The target is the putative pre-16S rRNA nuclease of Hahella chejuensis.

Target sequence: MATVVGFDFGLKRFGAAVGQSVSMTASPLKEIPAQDGIPRWEAIEALLEEWKPALVIVGEPLNMDGSVSEMALRARKFARRLHGRYNLRVEMADERLTSSEAKSMVRERYGQRDFGRFAVDSIAAVFIVESWLEAHADNLDAFLHPPRKQGKSNDIID

Starting nanobody, numbered sequentially along the chain rather than by an antibody scheme: QVQLVESGGGLVQPGGSLRLSCVASGFTFSTFTMNWFRQAPGKEREFVAGVSSALGYTYYADSVKGRFTVSRDDAKNTVYLQMNSLKPEDTGVYYCKRTKNRFNPPLWGQGTQVTVSS

Every structure and binding outcome described here was computed, and none was measured.

The first candidate changed threonine 58 to phenylalanine in the binder's CDR2, which left predicted binding about the same. Thr58 had hydrogen-bonded to the backbone of target Arg148 and rested against Gln150. In a shifted pose, the phenylalanine lay against target Ile157 instead. Trading polar contacts for a hydrophobic one brought no evident gain, and the starting design was kept.

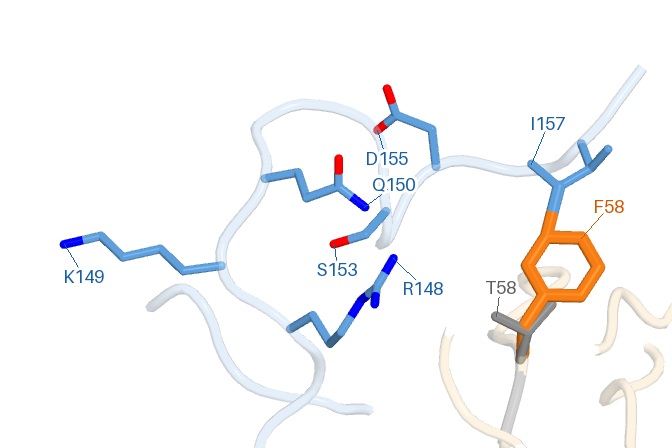
Threonine 58 to phenylalanine near target Arg148, Gln150 and Ile157, with the old side chain gray, the new one orange and target residues blue. The close-ups each come from a single predicted structure, whose polar contacts are dashed; some don't hold up in repeat predictions, and the text doesn't count them.

When threonine 31 to serine in CDR1 and tyrosine 57 to serine in CDR2 were modeled together, the complex was stabilized. Thr31 had packed against target Leu62, which Ser31 only grazed. Tyr57 had hydrogen-bonded to target His83 and lain against Arg89, Val90 and others, whereas Ser57 made only glancing contact. Lost contacts do not explain a gain, though smaller side chains may have allowed the binder to settle better as it shifted. Neither mutation could be credited alone, and both entered the best design so far.

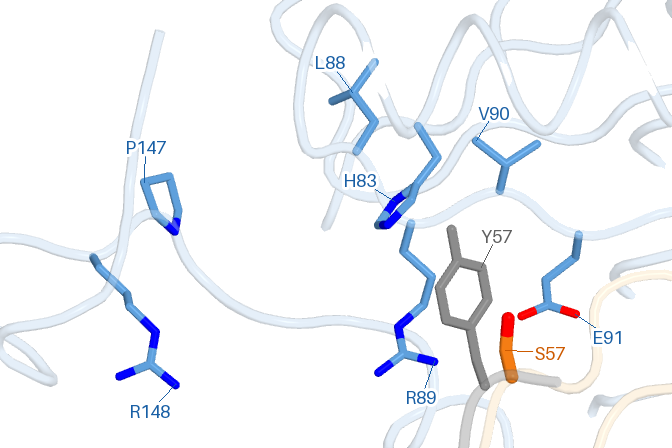
Tyrosine 57 to serine, with target His83, Arg89, Val90 and Glu91.

For alanine 54 to glycine with serine 57 to tyrosine, both in CDR2, the prediction was weaker binding. The restored tyrosine regained its hydrogen bond to target His83, but Gly54 scarcely reached Arg76 and Met92, where the alanine had packed. Either the missing methyl group or the returning ring could have been responsible, and the pair was dropped.

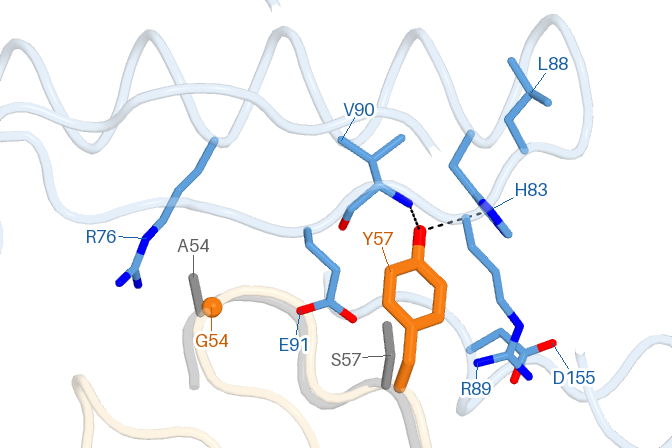
Serine 57 to tyrosine and alanine 54 to glycine, with target Arg76, His83, Arg89 and Val90.

Applied to the best design so far, serine 53 to tyrosine in CDR2 favored binding in the model. The serine had made no lasting contact. The tyrosine packed against target Glu60 and Met92 and hydrogen-bonded to Glu60 and the backbone of Asp94. A ring tipped with a hydroxyl seemed well suited to these strands, which offer both packing surface and polar partners. The pose also shifted, with binder Ser52 bonding to target Glu91 and binder Lys100 exchanging its salt bridge to Glu134 for one to Asp94. Tyr53 was carried forward.

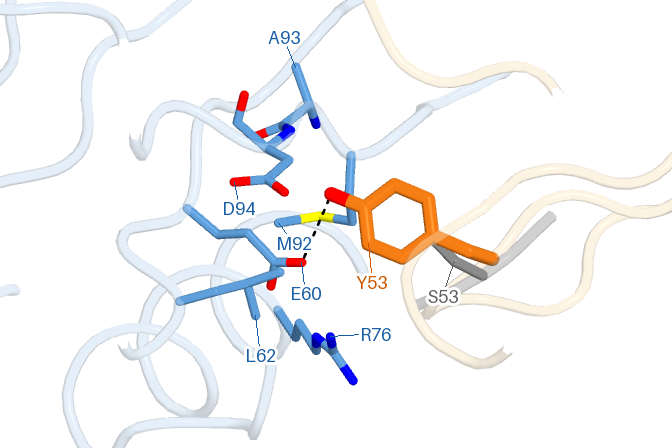
Serine 53 to tyrosine, with target Glu60, Met92 and Asp94.

Threonine 99 to methionine in CDR3 produced essentially unaltered predicted binding. Thr99 had packed on Ala135 and His136 in a target helix, while the longer methionine kept only His136. Neighboring CDR3 contacts were both gained and lost, perhaps canceling out. The threonine stayed.

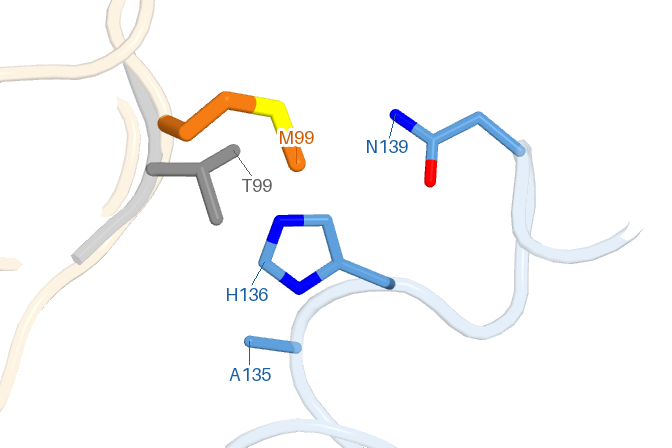
Threonine 99 to methionine, with target Ala135 and His136.

When serine 31 to glycine was modeled in CDR1, the complex was practically unaffected. Ser31 had only brushed target Leu62 and Gly66, and glycine made no persistent contact, so there was probably little to lose. The serine was retained.

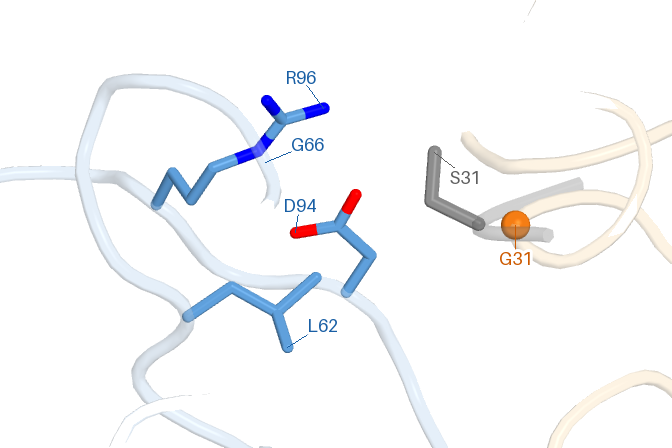
Serine 31 to glycine, with target Leu62 and Gly66.

Tyrosine 59 to arginine in CDR2 was predicted to be far worse. Tyr59 had packed against Ala142 and Phe143 in a target helix, and with arginine the binder could not be placed reliably. A flexible, charged side chain was presumably a poor substitute for a ring on this hydrophobic patch. The mutation was discarded.

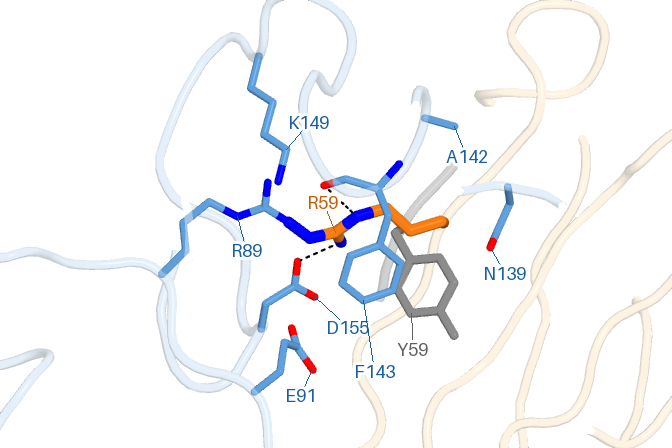
Tyrosine 59 to arginine, with target Ala142, Phe143 and Arg89.

Introducing tyrosine 53 to arginine in CDR2 strongly disfavored binding in the model, and no dependable pose emerged. Arginine might in principle have paired with target Glu60 or Asp94. The result suggested that the tyrosine's shape, its packing on Met92 and its hydrogen bonds mattered more than an opposite charge. Tyr53 remained.

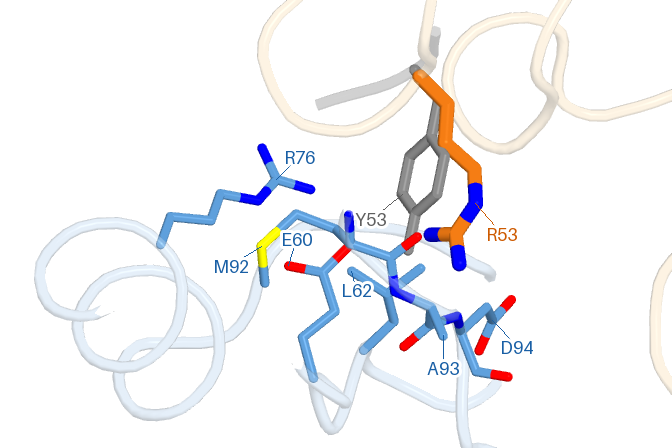
Tyrosine 53 to arginine, laid onto the earlier design's pose, with target Glu60, Met92 and Asp94.

Together, serine 52 to alanine and tyrosine 53 to serine in CDR2 produced much weaker predicted binding. Alanine lacked the hydroxyl that had bonded to target Glu91, and Ser53 gave up the tyrosine's contacts with Glu60, Met92 and Asp94. The binder shifted, and its Thr99 left the target helix. The earlier comparison at position 53 implicated the lost tyrosine, but the alanine's share was unknown. Neither mutation was kept.

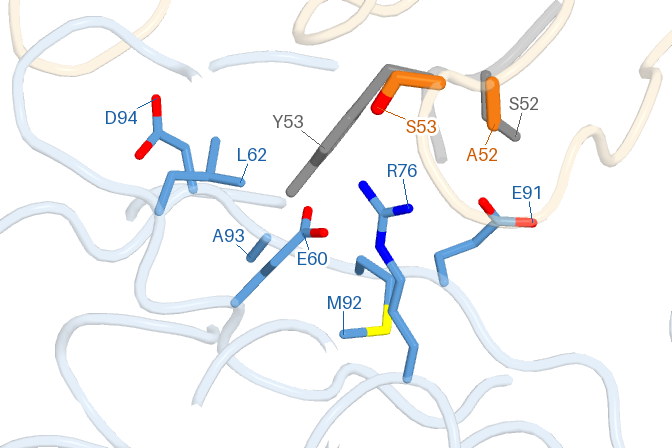
Tyrosine 53 to serine and serine 52 to alanine, with target Glu60, Glu91, Met92 and Asp94.

When leucine 55 to isoleucine was modeled in CDR2, the complex was greatly destabilized. Leu55 had packed against target Met92, whereas isoleucine only skimmed it and nearby Ala79, Arg80 and Val90. Isoleucine branches closer to the backbone, which may have spoiled the fit despite its identical size. Binder Arg102 also came near the like-charged target Arg109. The leucine was kept.

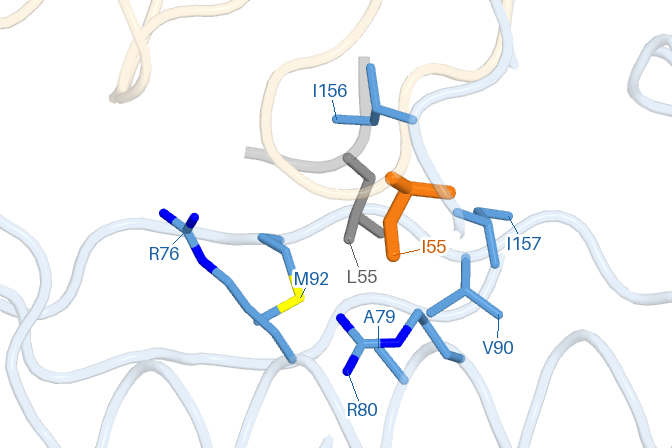
Leucine 55 to isoleucine, with target Ala79, Arg80, Val90 and Met92.

The prediction for lysine 97 to tryptophan in CDR3 was far worse binding. Lys97 had formed a salt bridge with Asp138 in a target loop, and the tryptophan candidate had no trustworthy pose. Loss of the charge, the bulk of the ring or both could have accounted for this. The lysine stayed.

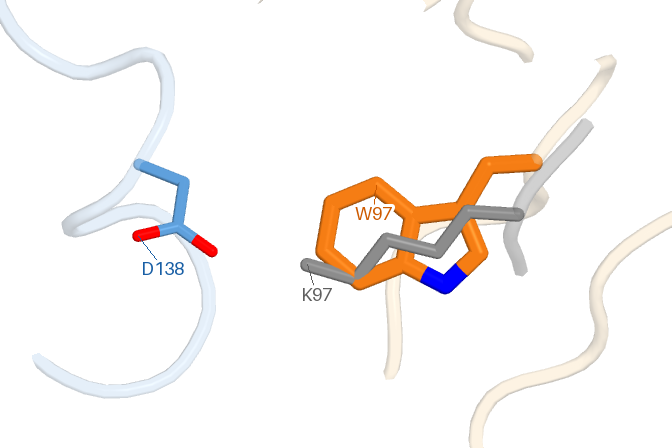
Lysine 97 to tryptophan, with target Asp138.

Applied to the best design so far, serine 52 to histidine in CDR2 sharply disfavored predicted binding. Histidine packed on target Glu91 and Met92 and bonded to the Met92 backbone, but the serine's bond to Glu91 disappeared. Binder Asn35 also lost its bond to target Asn139, and binder Ala54 its packing on Arg76. The site appeared to suit a small hydroxyl-bearing residue, and Ser52 was retained.

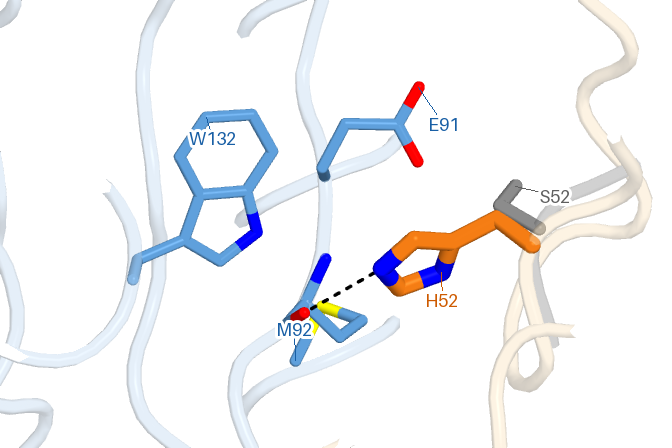
Serine 52 to histidine, with target Glu91, Met92 and Trp132.

Asparagine 104 to serine in CDR3 produced no appreciable change in predicted binding. Asn104 had been only loosely in touch with target Leu97, and serine found no stable partner, as would be expected at the rim of an interface. The mutation was not adopted.

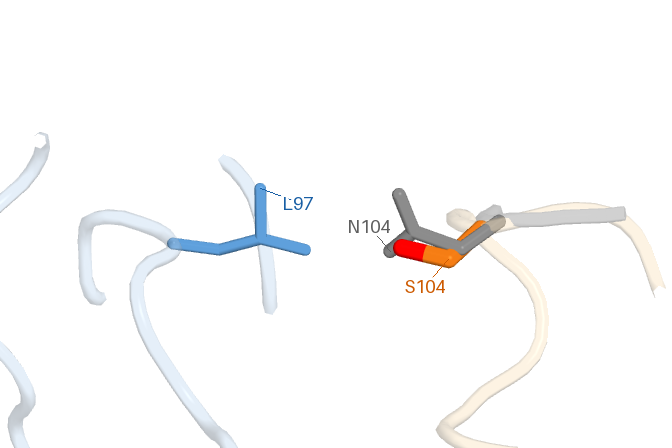
Asparagine 104 to serine, with target Leu97.

When phenylalanine 103 to arginine was modeled in CDR3, the complex was stabilized. Phe103 had rested on target Leu97 and Glu101. Arginine instead formed a salt bridge with Glu95, while binder Asn101 gained a hydrogen bond to the backbone of target Asp94. This acidic stretch apparently suited a positive charge better than a hydrophobic ring. Arg103 joined the best design so far.

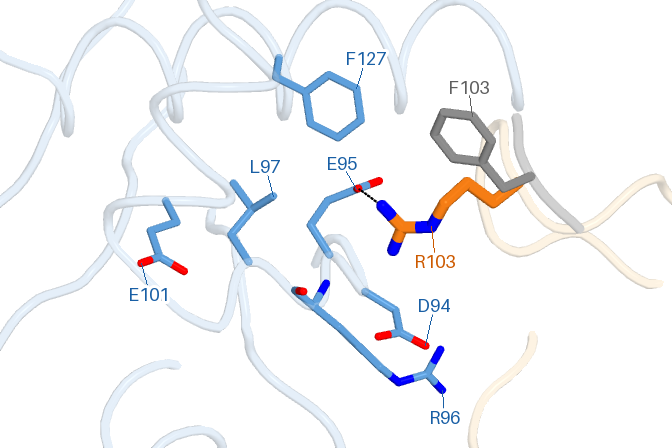
Phenylalanine 103 to arginine, with target Glu95, Leu97 and Glu101.

Leucine 55 to proline with threonine 58 to serine, both in CDR2, was predicted to be far worse. Leu55 had packed on target Val90 and Met92. Proline kept Val90 and met Arg80 and His83 but lost Met92, and in the shifted pose binder Tyr53 lost its bond to the Asp94 backbone. Neither residue at position 58 held a contact. Proline, which constrains the backbone, was thus the likelier cause, though it was not tested alone. Both mutations were dropped.

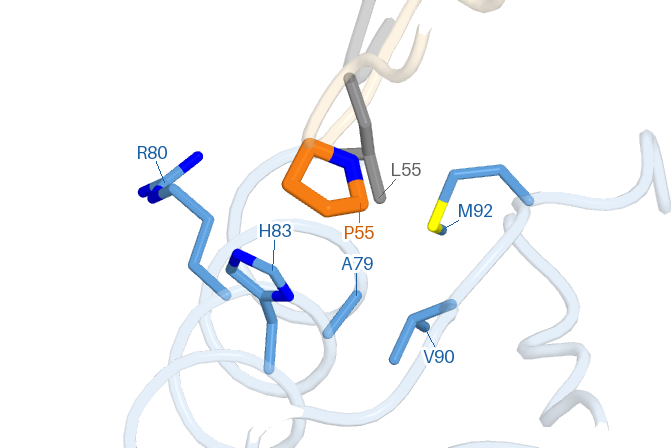
Leucine 55 to proline, with target Arg80, His83, Val90 and Met92.

Combining tyrosine 53 to serine in CDR2 with lysine 100 to arginine in CDR3 strongly disfavored binding in the model. Ser53 merely grazed target Glu60, and Arg100 paired with target Glu134 instead of the lysine's partner, Asp94. The pose moved, and binder Ser52 lost its bond to Glu91. Removing Tyr53 again coincided with a large loss, but the arginine's own effect was not isolated. The pair was not kept.

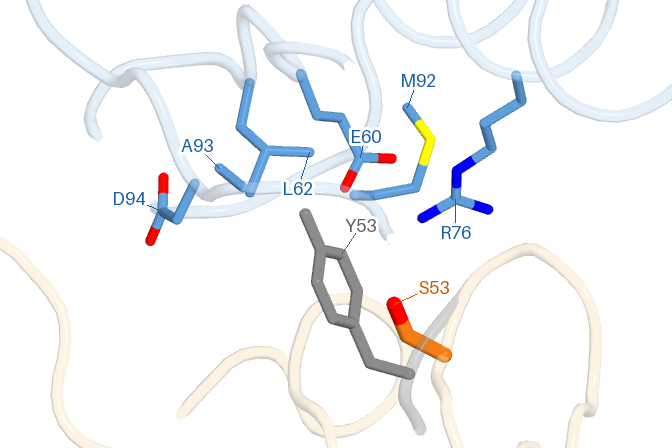
Tyrosine 53 to serine, with target Glu60, Met92 and Asp94.

The best design overall carried threonine 31 to serine, serine 53 to tyrosine, tyrosine 57 to serine and phenylalanine 103 to arginine. It had a confidently modeled interface and was predicted to bind far better than the starting nanobody.

Final sequence: QVQLVESGGGLVQPGGSLRLSCVASGFTFSSFTMNWFRQAPGKEREFVAGVSYALGSTYYADSVKGRFTVSRDDAKNTVYLQMNSLKPEDTGVYYCKRTKNRRNPPLWGQGTQVTVSS

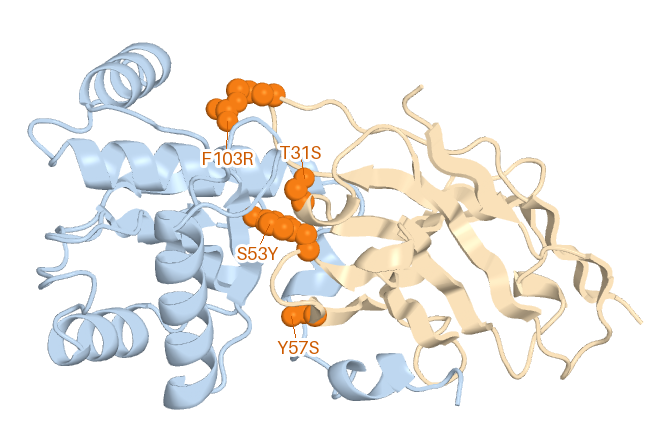
The whole final complex, with the target pale blue, the binder pale orange and the side chains that differ from the start as orange spheres.

Against this target, the predictions favored a CDR2 closely fitted to the strands bearing Glu60 and Val90 to Asp94. That meant serine at binder position 52 for Glu91, tyrosine at 53 for Glu60, Met92 and Asp94, and leucine at 55 for Val90 and Met92, with Ala54 packing alongside. They also favored the ring of binder Tyr59 on target Ala142 and Phe143, next to the framework contacts of binder Phe37 and Phe47. In CDR3 they favored positive charges with acidic partners, notably Lys97 with target Asp138 and Arg103 with Glu95, while Lys100 and Arg102 paired with Asp94 and Glu134.

Binder positions 31, 58, 99 and 104 tolerated the single substitutions tried. The changes to avoid, according to the predictions, were arginine in place of Tyr53 or Tyr59, shrinking Tyr53, histidine at 52, tryptophan at 97, and reshaping Leu55, even to isoleucine.